The starting design was a nanobody directed against a DUF211 domain-containing protein from Ignicoccus, and it sat mainly against the target's strands and adjoining loops. All structures and changes in binding described here were computed, not measured.

Target sequence: MGKIKRLLLDTLKPLKGLSIIDIAKEIVDMEGLGRVTIKVDEMDVETVTLSIIVEGDDIDFEKLKAALEERGVVIHSIDEVTAEKE

Starting nanobody: QVQLAESGGGLVQAGGSLRLSCAASGRTSSLLKMGWFRQAPGKERDFVAGIILSGSLTYYADSVKGRFTITRDNYKNTLYLQMDSLKPEDTAVYYCKGLRKDSWGKDYYNVWGQGTLVTVSS

Modelled complex:
Amino acid sequence: MGKIKRLLLDTLKPLKGLSIIDIAKEIVDMEGLGRVTIKVDEMDVETVTLSIIVEGDDIDFEKLKAALEERGVVIHSIDEVTAEKE
Amino acid sequence: QVQLAESGGGLVQAGGSLRLSCAASGRTSSLLKMGWFRQAPGKERDFVAGIILSGSLTYYADSVKGRFTITRDNYKNTLYLQMDSLKPEDTAVYYCKGLRKDSWGKDYYNVWGQGTLVTVSS
């Protein structure tokens, strides 16, 4: 079965809460991840739109989604997926 | 196209409660978040409370936290604002806002309702 190596996520986050620096540090520590890149795309008075690239050996999307939501980051689309043969 | 219509405003005594409603119609599946803003006479429109619809994540302005509760009925496409322990400084026109994104573009679009007046007497 193929393994997910990279995801590009389009997300929303309230302005108040954990900084994107702290979010990146905490998320990258998850098992199976190796790199997290967060880009601010758009900001208004209440929320920020983030592009998040997650790279790893075998990304567990449901665990990643839950971990992001715990930190105030809500995924509204998966824009890119890279899978590889094991 | 999304349309938003607020209701439930009125006159209430300080310490009282009101529940505002915002009915969404049209292409409501394009909405990413909804929220409430308010505008007191002579002042700018201020954020009150919001919800990011995927994940149902709520967030509040400090001035209303603990007193106001935002909820959504997905079946009716209706956003609610329960306002408890009202103060005279909560007097304002309350506006419903939606943020939408068309699937073919990268642009975000704001949608506003017409507003509903809340008056809190001392």
């Amino acid at each position: 079965m193929g393994k997910i190596k990279r995801l590009l996520l389009d997300t929303l986050k309230p302005l108040k809460g954990l900084s994107i620096i702290d979010i990146a540090k905490e998320i990258v520590d998850m098992e199976g991840l190796g790199r997290v890149t967060i880009k601010v795309d758009e900001m208004d008075v209440e929320t920020v739109t983030l592009s998040i690239i997650v790279e790893g050996d075998d990304i567990d999307f449901e665990k990643l989604k839950a971990a992001l939501e715990e930190r105030g980051v809500v995924i509204h689309s998966i824009d890119e997926v890279t899978a590889e043969k094991e | 196209q999304v349309q938003l219509a607020e209701s439930g405003g009125g006159l209430v005594q300080a310490g009282g409660s009101l529940r505002l409603s915002c009915a969404a119609s049209g292409r409501t599946s394009s909405l990413l978040k909804m929220g409430w803003f308010r505008q007191a006479p002579g002042k700018e429109r201020d954020f009150v409370a919001g919800i990011i619809l995927s994940g149902s994540l709520t967030y509040y302005a400090d001035s209303v936290k603990g007193r106001f509760t935002i909820t959504r009925d997905n079946y009716k496409n209706t956003l609610y604002l329960q306002m408890d322990s009202l103060k005279p400084e909560d007097t304002a026109v309350y506006y419903c806002k939606g943020l939408r994104k068309d699937s073919w573009g990268k642009d975000y679009y704001n949608v506003w309702g017409q507003g509903t007046l809340v008056t809190v007497s001392s």

Numbering runs sequentially along each chain, without an antibody scheme. The binder's CDR2 covered a largely nonpolar target patch around L12, P14 and V74. Its CDR1 and CDR3 lysines K33 and K97 paired with the acidic target loop at D44 and E46, while framework F37 and F47 also lay against that loop. Further salt bridges joined binder D62, K101 and K106 to target K16, D10 and D79, respectively. All substitutions below were made on the binder.

The first variant was K33N+I52D. K33 had formed salt bridges with target D44 and E46 and a hydrogen bond to T47, while I52, in CDR2, had rested against target L12, K13, P14 and V74. Predicted binding trailed that of the starting design by a wide margin, and no reliable pose emerged. Losing a positive charge beside acids and putting a carboxylate on a nonpolar patch could each have contributed.

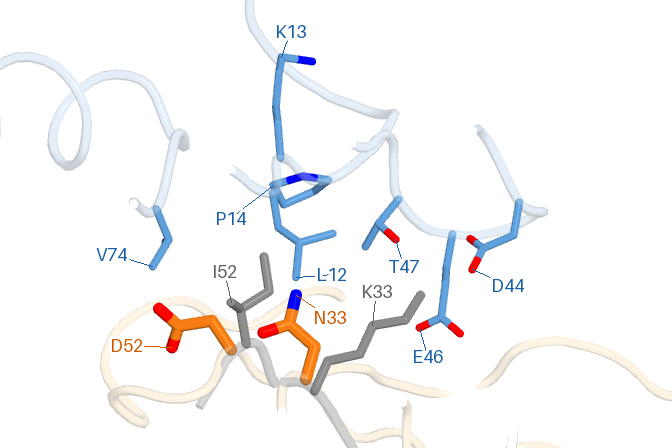
K33N+I52D laid onto the earlier pose near target L12, P14, D44, E46 and V74, with old side chains gray, new ones orange and target residues blue. The close-ups each come from a single predicted structure, whose polar contacts are dashed; the text counts only contacts that most of the models share.

K33H changed only the lysine that had bridged target D44 and E46. Computed binding was far down against the starting design, and the binder's placement was uncertain. Histidine is shorter and mostly neutral, so it probably could not replace those salt bridges.

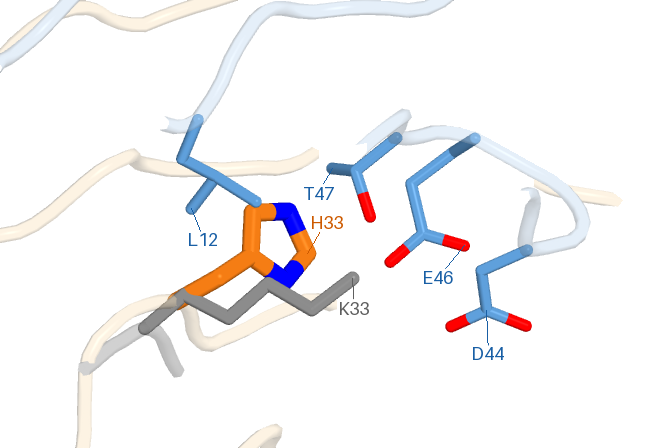
K33H with target L12, D44, E46 and T47.

K33H+S54V also replaced the CDR2 serine that had hydrogen-bonded to the backbone of target I75. The predicted effect was strongly detrimental, with no dependable pose. Since K33H alone had done similar damage, this said little about valine at 54.

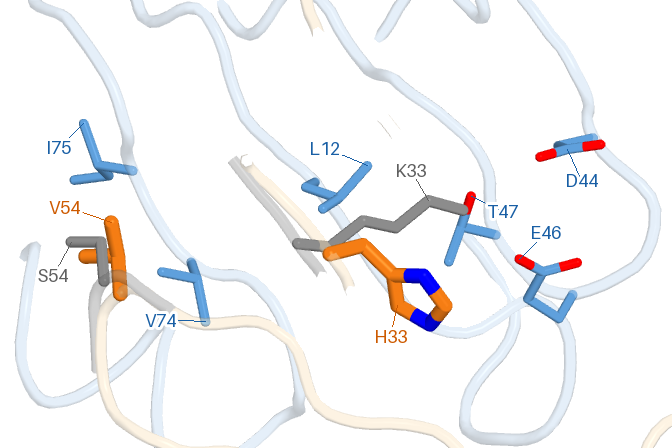
K33H+S54V with target D44, E46, T47, V74 and I75.

L32H+L57Y exchanged two leucines: L32 in CDR1 had touched target L12 and H76, and L57 in CDR2 had covered target P14, G72 and V74. Predicted affinity decreased sharply, and the complex could not be modelled with confidence. More polar, rigid rings may have fitted these surfaces poorly, though neither was tested alone.

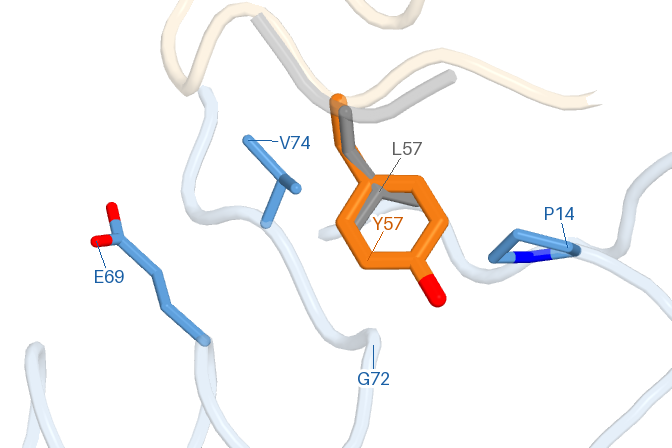
The L57Y substitution with target P14, E69, G72 and V74.

K33Q put a neutral amide in place of the lysine that had engaged target D44, E46 and T47. Modelled binding fell short of the starting design's. Q33 hydrogen-bonded to E46, but its predecessor's salt bridges were gone, as was the hydrogen bond from binder Y59 to E46. A neutral donor appeared to be only a partial substitute for a charge.

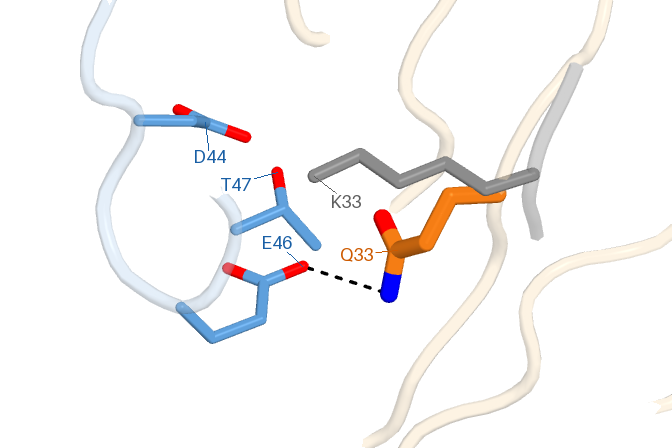
K33Q with target D44, E46 and T47.

K33N+I52W altered both the lysine at the target's acidic loop and the isoleucine over target L12, P14 and V74. Predicted binding was far down, and no convincing pose was found. Tryptophan kept position 52 hydrophobic but may have been too bulky, although the lost lysine alone might explain the result.

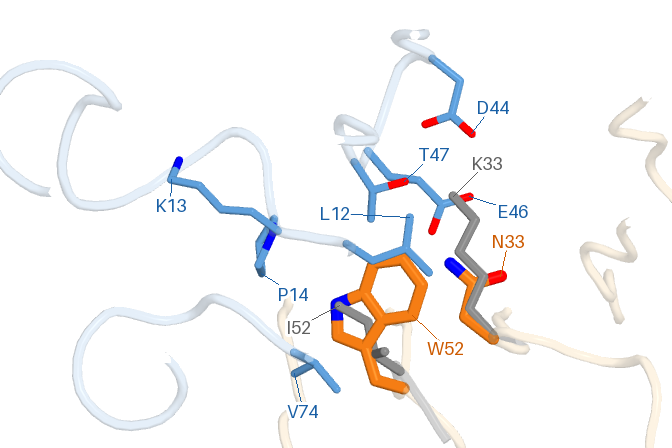
K33N+I52W laid onto the earlier pose near target L12, P14, D44, E46 and V74.

I52E+L57P replaced two CDR2 residues that had shared target P14 and V74. The computed effect was severely detrimental and left the pose unresolved. Glutamate would be costly to bury there, and proline could have distorted the loop, but their effects could not be separated.

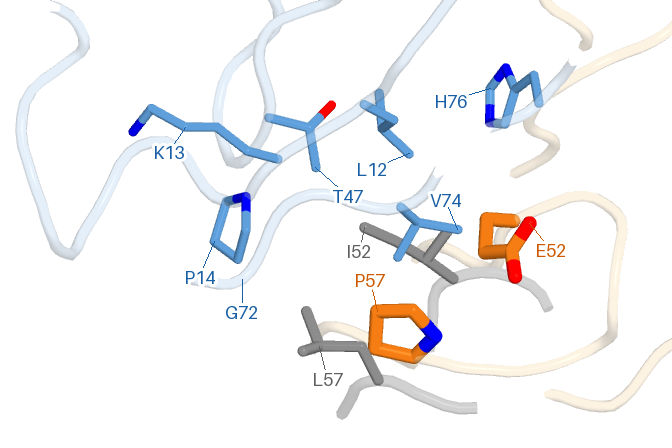
I52E+L57P with target L12, P14, G72 and V74.

I52Q+Y59N changed the isoleucine on the nonpolar patch and the CDR2 tyrosine that had lain against target P14, E46 and T47, hydrogen-bonding to E46. Predicted affinity decreased greatly, without a trustworthy pose. The two amides probably offered too little hydrophobic surface around P14.

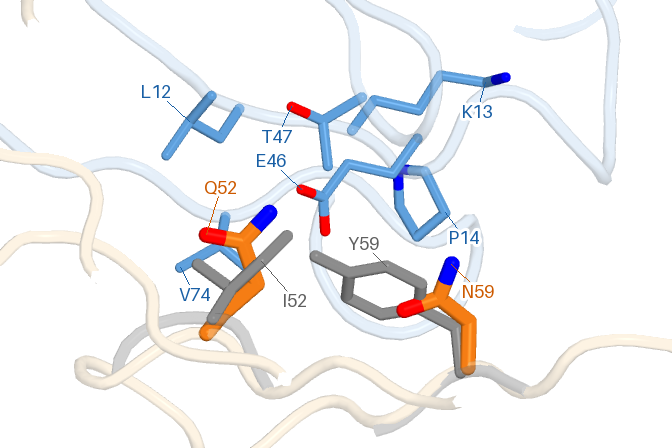
I52Q+Y59N laid onto the earlier pose near target L12, P14, E46, T47 and V74.

Y59W+Y108R replaced the tyrosine bonded to target E46 and a CDR3 tyrosine that had rested on target E42 and T49. Computed binding lagged far behind the starting design's, and the binder had no well-defined position. Tryptophan lacks the hydroxyl and arginine adds a charge, but this pair alone could not show which mattered.

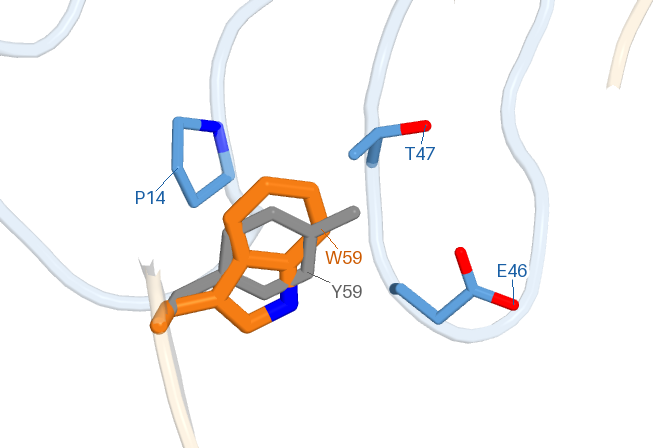
The Y59W substitution with target P14, E46 and T47.

K33Y offered an aromatic ring where lysine had paired with target D44 and E46. Predicted binding was down against the starting design. Y33 touched E46 and T47 and hydrogen-bonded to E46, while binder Y59 lost its own bond to E46 and its contact with T47. As with glutamine, hydrogen bonding apparently could not make up for the missing charge.

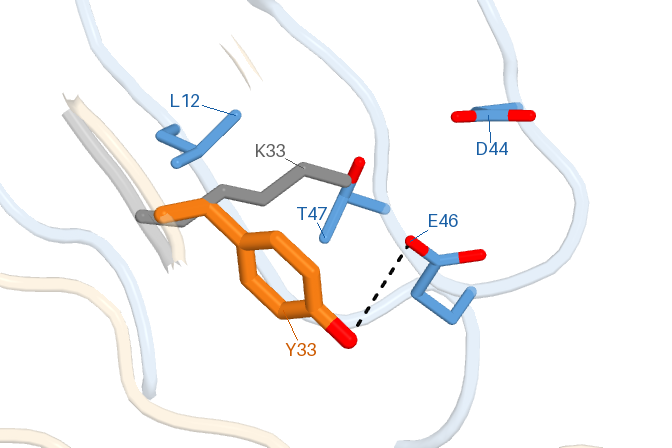
K33Y with target L12, D44, E46 and T47.

Y59L+Y108P removed the rings that had met target P14, E46 and T47 on one side and E42 and T49 on the other. The modelled effect was highly detrimental, and no credible pose remained. Leucine could not hydrogen-bond to E46 and proline may have strained CDR3, so either could have been responsible.

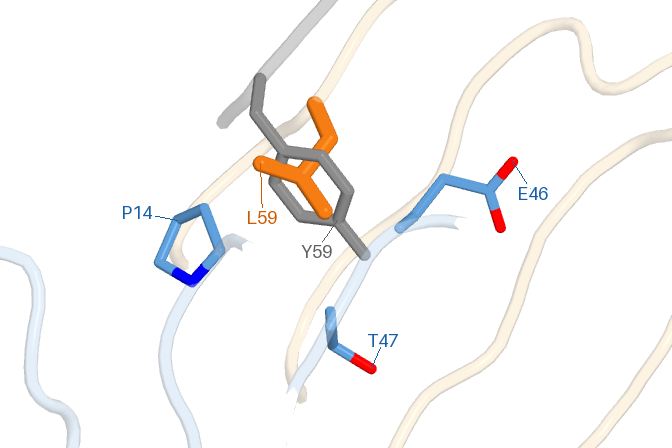
The Y59L substitution with target P14, E46 and T47.

I52Q+L57H introduced polar side chains where isoleucine and leucine had covered target P14 and V74. Predicted affinity decreased, less steeply than with the earlier pairs, though the pose was again uncertain. This was consistent with the patch preferring nonpolar partners.

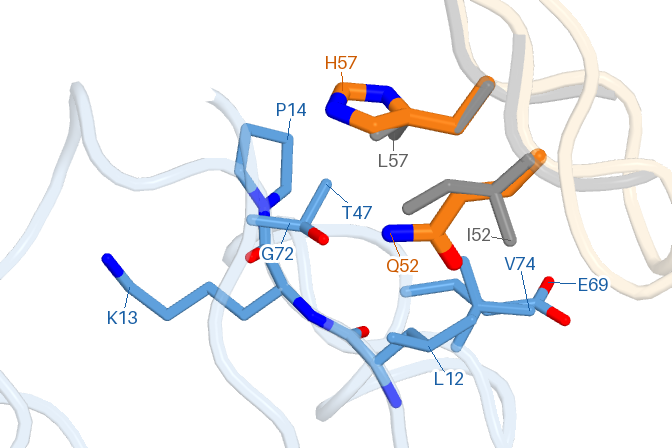
I52Q+L57H laid onto the earlier pose near target L12, P14, G72 and V74.

L32Y+K33H changed adjacent CDR1 residues, the leucine against target L12 and H76 and the lysine against D44 and E46. Predicted binding trailed the starting design's by a long way, with no settled placement. K33H was enough to account for that, leaving tyrosine at 32 unjudged.

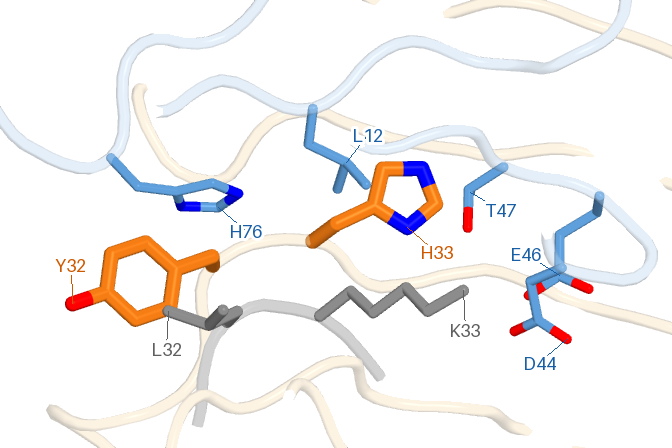
L32Y+K33H with target L12, D44, E46, T47 and H76.

K33R+Y59K placed basic side chains at two positions that had both contacted target E46 and T47. Computed binding was far down, and no firm pose was obtained. Extra positive charge near the acidic loop was therefore not sufficient. Arginine's shape, the lost ring or repulsion between the new residues might have been the cause.

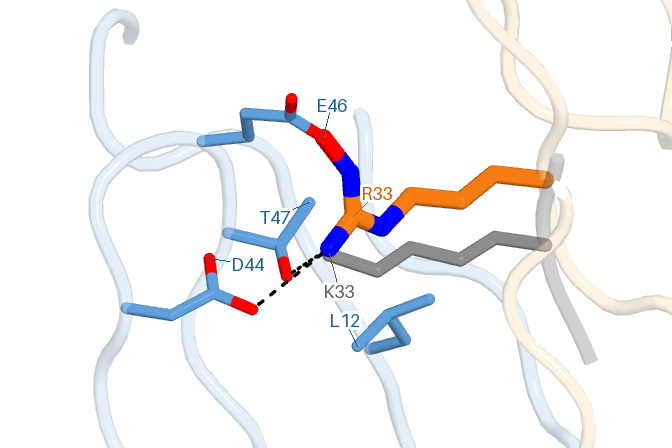
The K33R substitution with target L12, D44, E46 and T47.

W104S shrank a CDR3 tryptophan that had made no consistent contact with the target. The predicted effect was neutral, and the starting design remained the best design so far. S104 also stayed clear of the target, which probably explains why the loss of so large a side chain was tolerated.

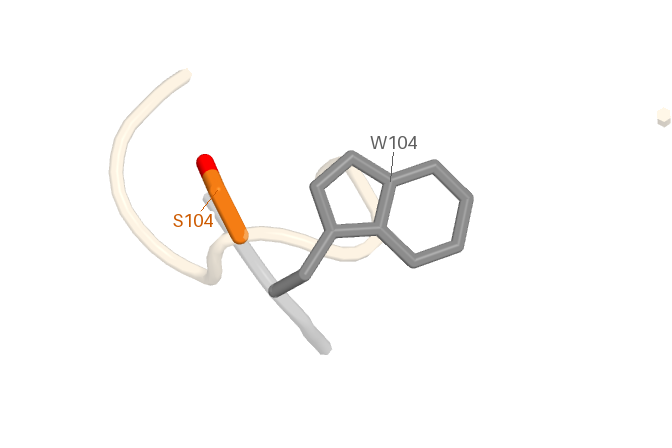
W104S, with no target residue close enough to be drawn.

W104S+Y108R combined that serine with replacement of the tyrosine lying on target E42 and T49. Predicted affinity increased, and this became the best design so far, with both substitutions carried forward. R108 formed a salt bridge with target D10 and a hydrogen bond to T49, while S104 remained out of contact. Because W104S alone had been neutral, the gain probably came from arginine, whose long, charged side chain suited these polar strand residues. In hindsight, that made Y59W the likelier problem in Y59W+Y108R.

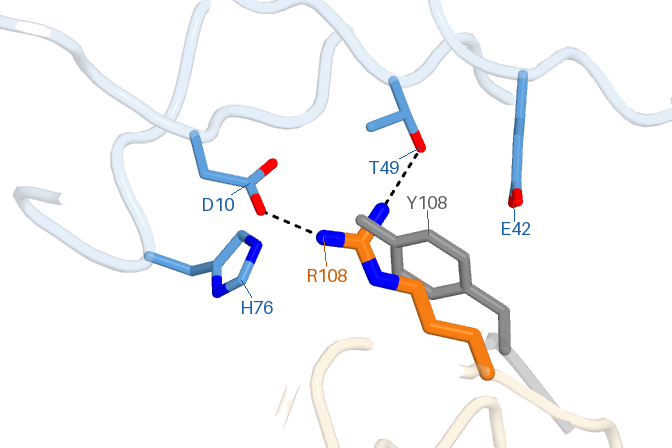
The Y108R substitution with target D10, E42, T49 and H76.

S54A, added to that design, removed the hydroxyl of the serine bonded to the backbone of target I75. Predicted binding surpassed that of the best design so far, and the substitution was kept. A54 only grazed target V74, I75 and H76, so new contacts did not explain the gain. Possibly the hydrogen bond had not repaid the cost of stripping water from the hydroxyl.

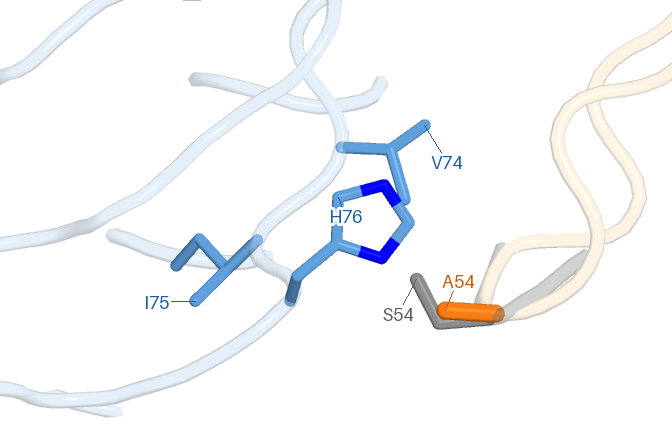
S54A with target V74, I75 and H76.

L32S shortened the CDR1 leucine, which in the updated design rested against target H76. Computed binding was down against the best design so far. S32 merely brushed target L12, and although binder K101 now touched H76, that apparently did not replace the leucine's nonpolar cover.

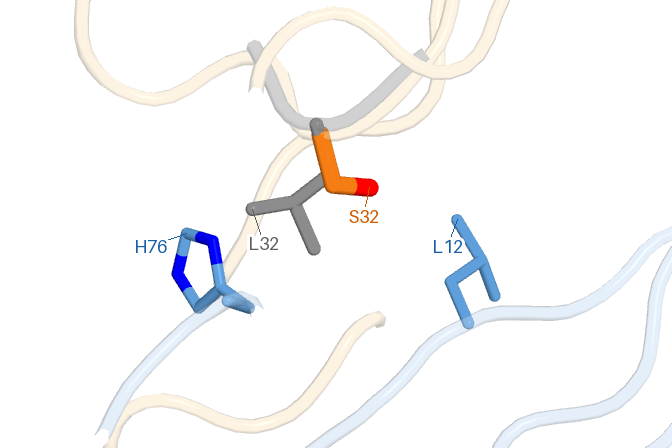
L32S with target L12 and H76.

Y59M put a flexible, nonpolar chain in place of the tyrosine that had touched target P14, E46 and T47. The predicted effect was detrimental relative to the best design so far. M59 reached the same residues but could not make the hydrogen bond to E46. Nearby, binder F47 and I52 gained contact with target V45 and T47, respectively, while binder K33 and F37 lost packing against E46 and L57 lost it against V74. Tyrosine's ring and hydroxyl together probably helped organize this region.

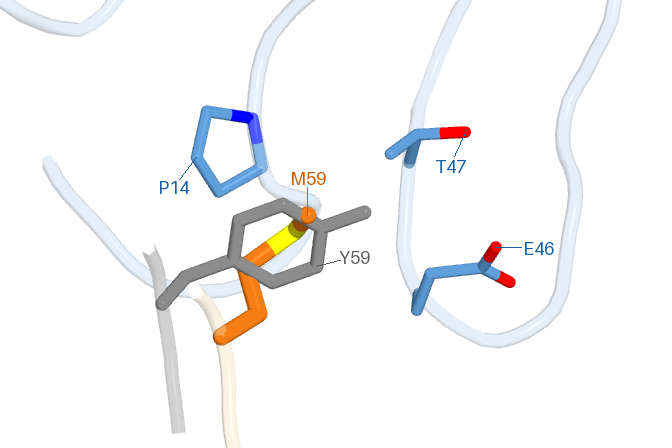
Y59M with target P14, E46 and T47.

The best design overall was S54A+W104S+Y108R, which had a confidently modelled interface and was predicted to bind far better than the starting design.

Final nanobody: QVQLAESGGGLVQAGGSLRLSCAASGRTSSLLKMGWFRQAPGKERDFVAGIILAGSLTYYADSVKGRFTITRDNYKNTLYLQMDSLKPEDTAVYYCKGLRKDSSGKDRYNVWGQGTLVTVSS

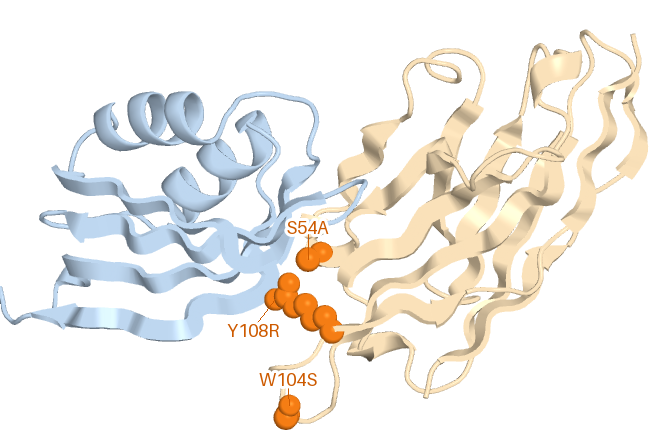
The whole final complex, with the target pale blue, the binder pale orange and the side chains that differ from the start as orange spheres.

Taken together, the predictions favored lysine at binder position 33, facing target D44 and E46, and tyrosine at 59, spanning target P14 and E46. Neutral replacements at 33 were unfavorable, and arginine was tried there only in a pair. Aliphatic I52 and L57 appeared to suit the target's P14 and V74 patch, though that evidence came entirely from double substitutions, and leucine at 32 was preferred to serine against target H76. The predictions also favored a small alanine at 54 and an arginine at 108 reaching target D10 and T49, while position 104 tolerated serine. Binder F37, F47, D62 and K97 stayed in the interface but were never varied. The changes to avoid, by these predictions, were removing the charge at 33, giving up the tyrosine at 59, and placing polar or acidic side chains on the nonpolar patch.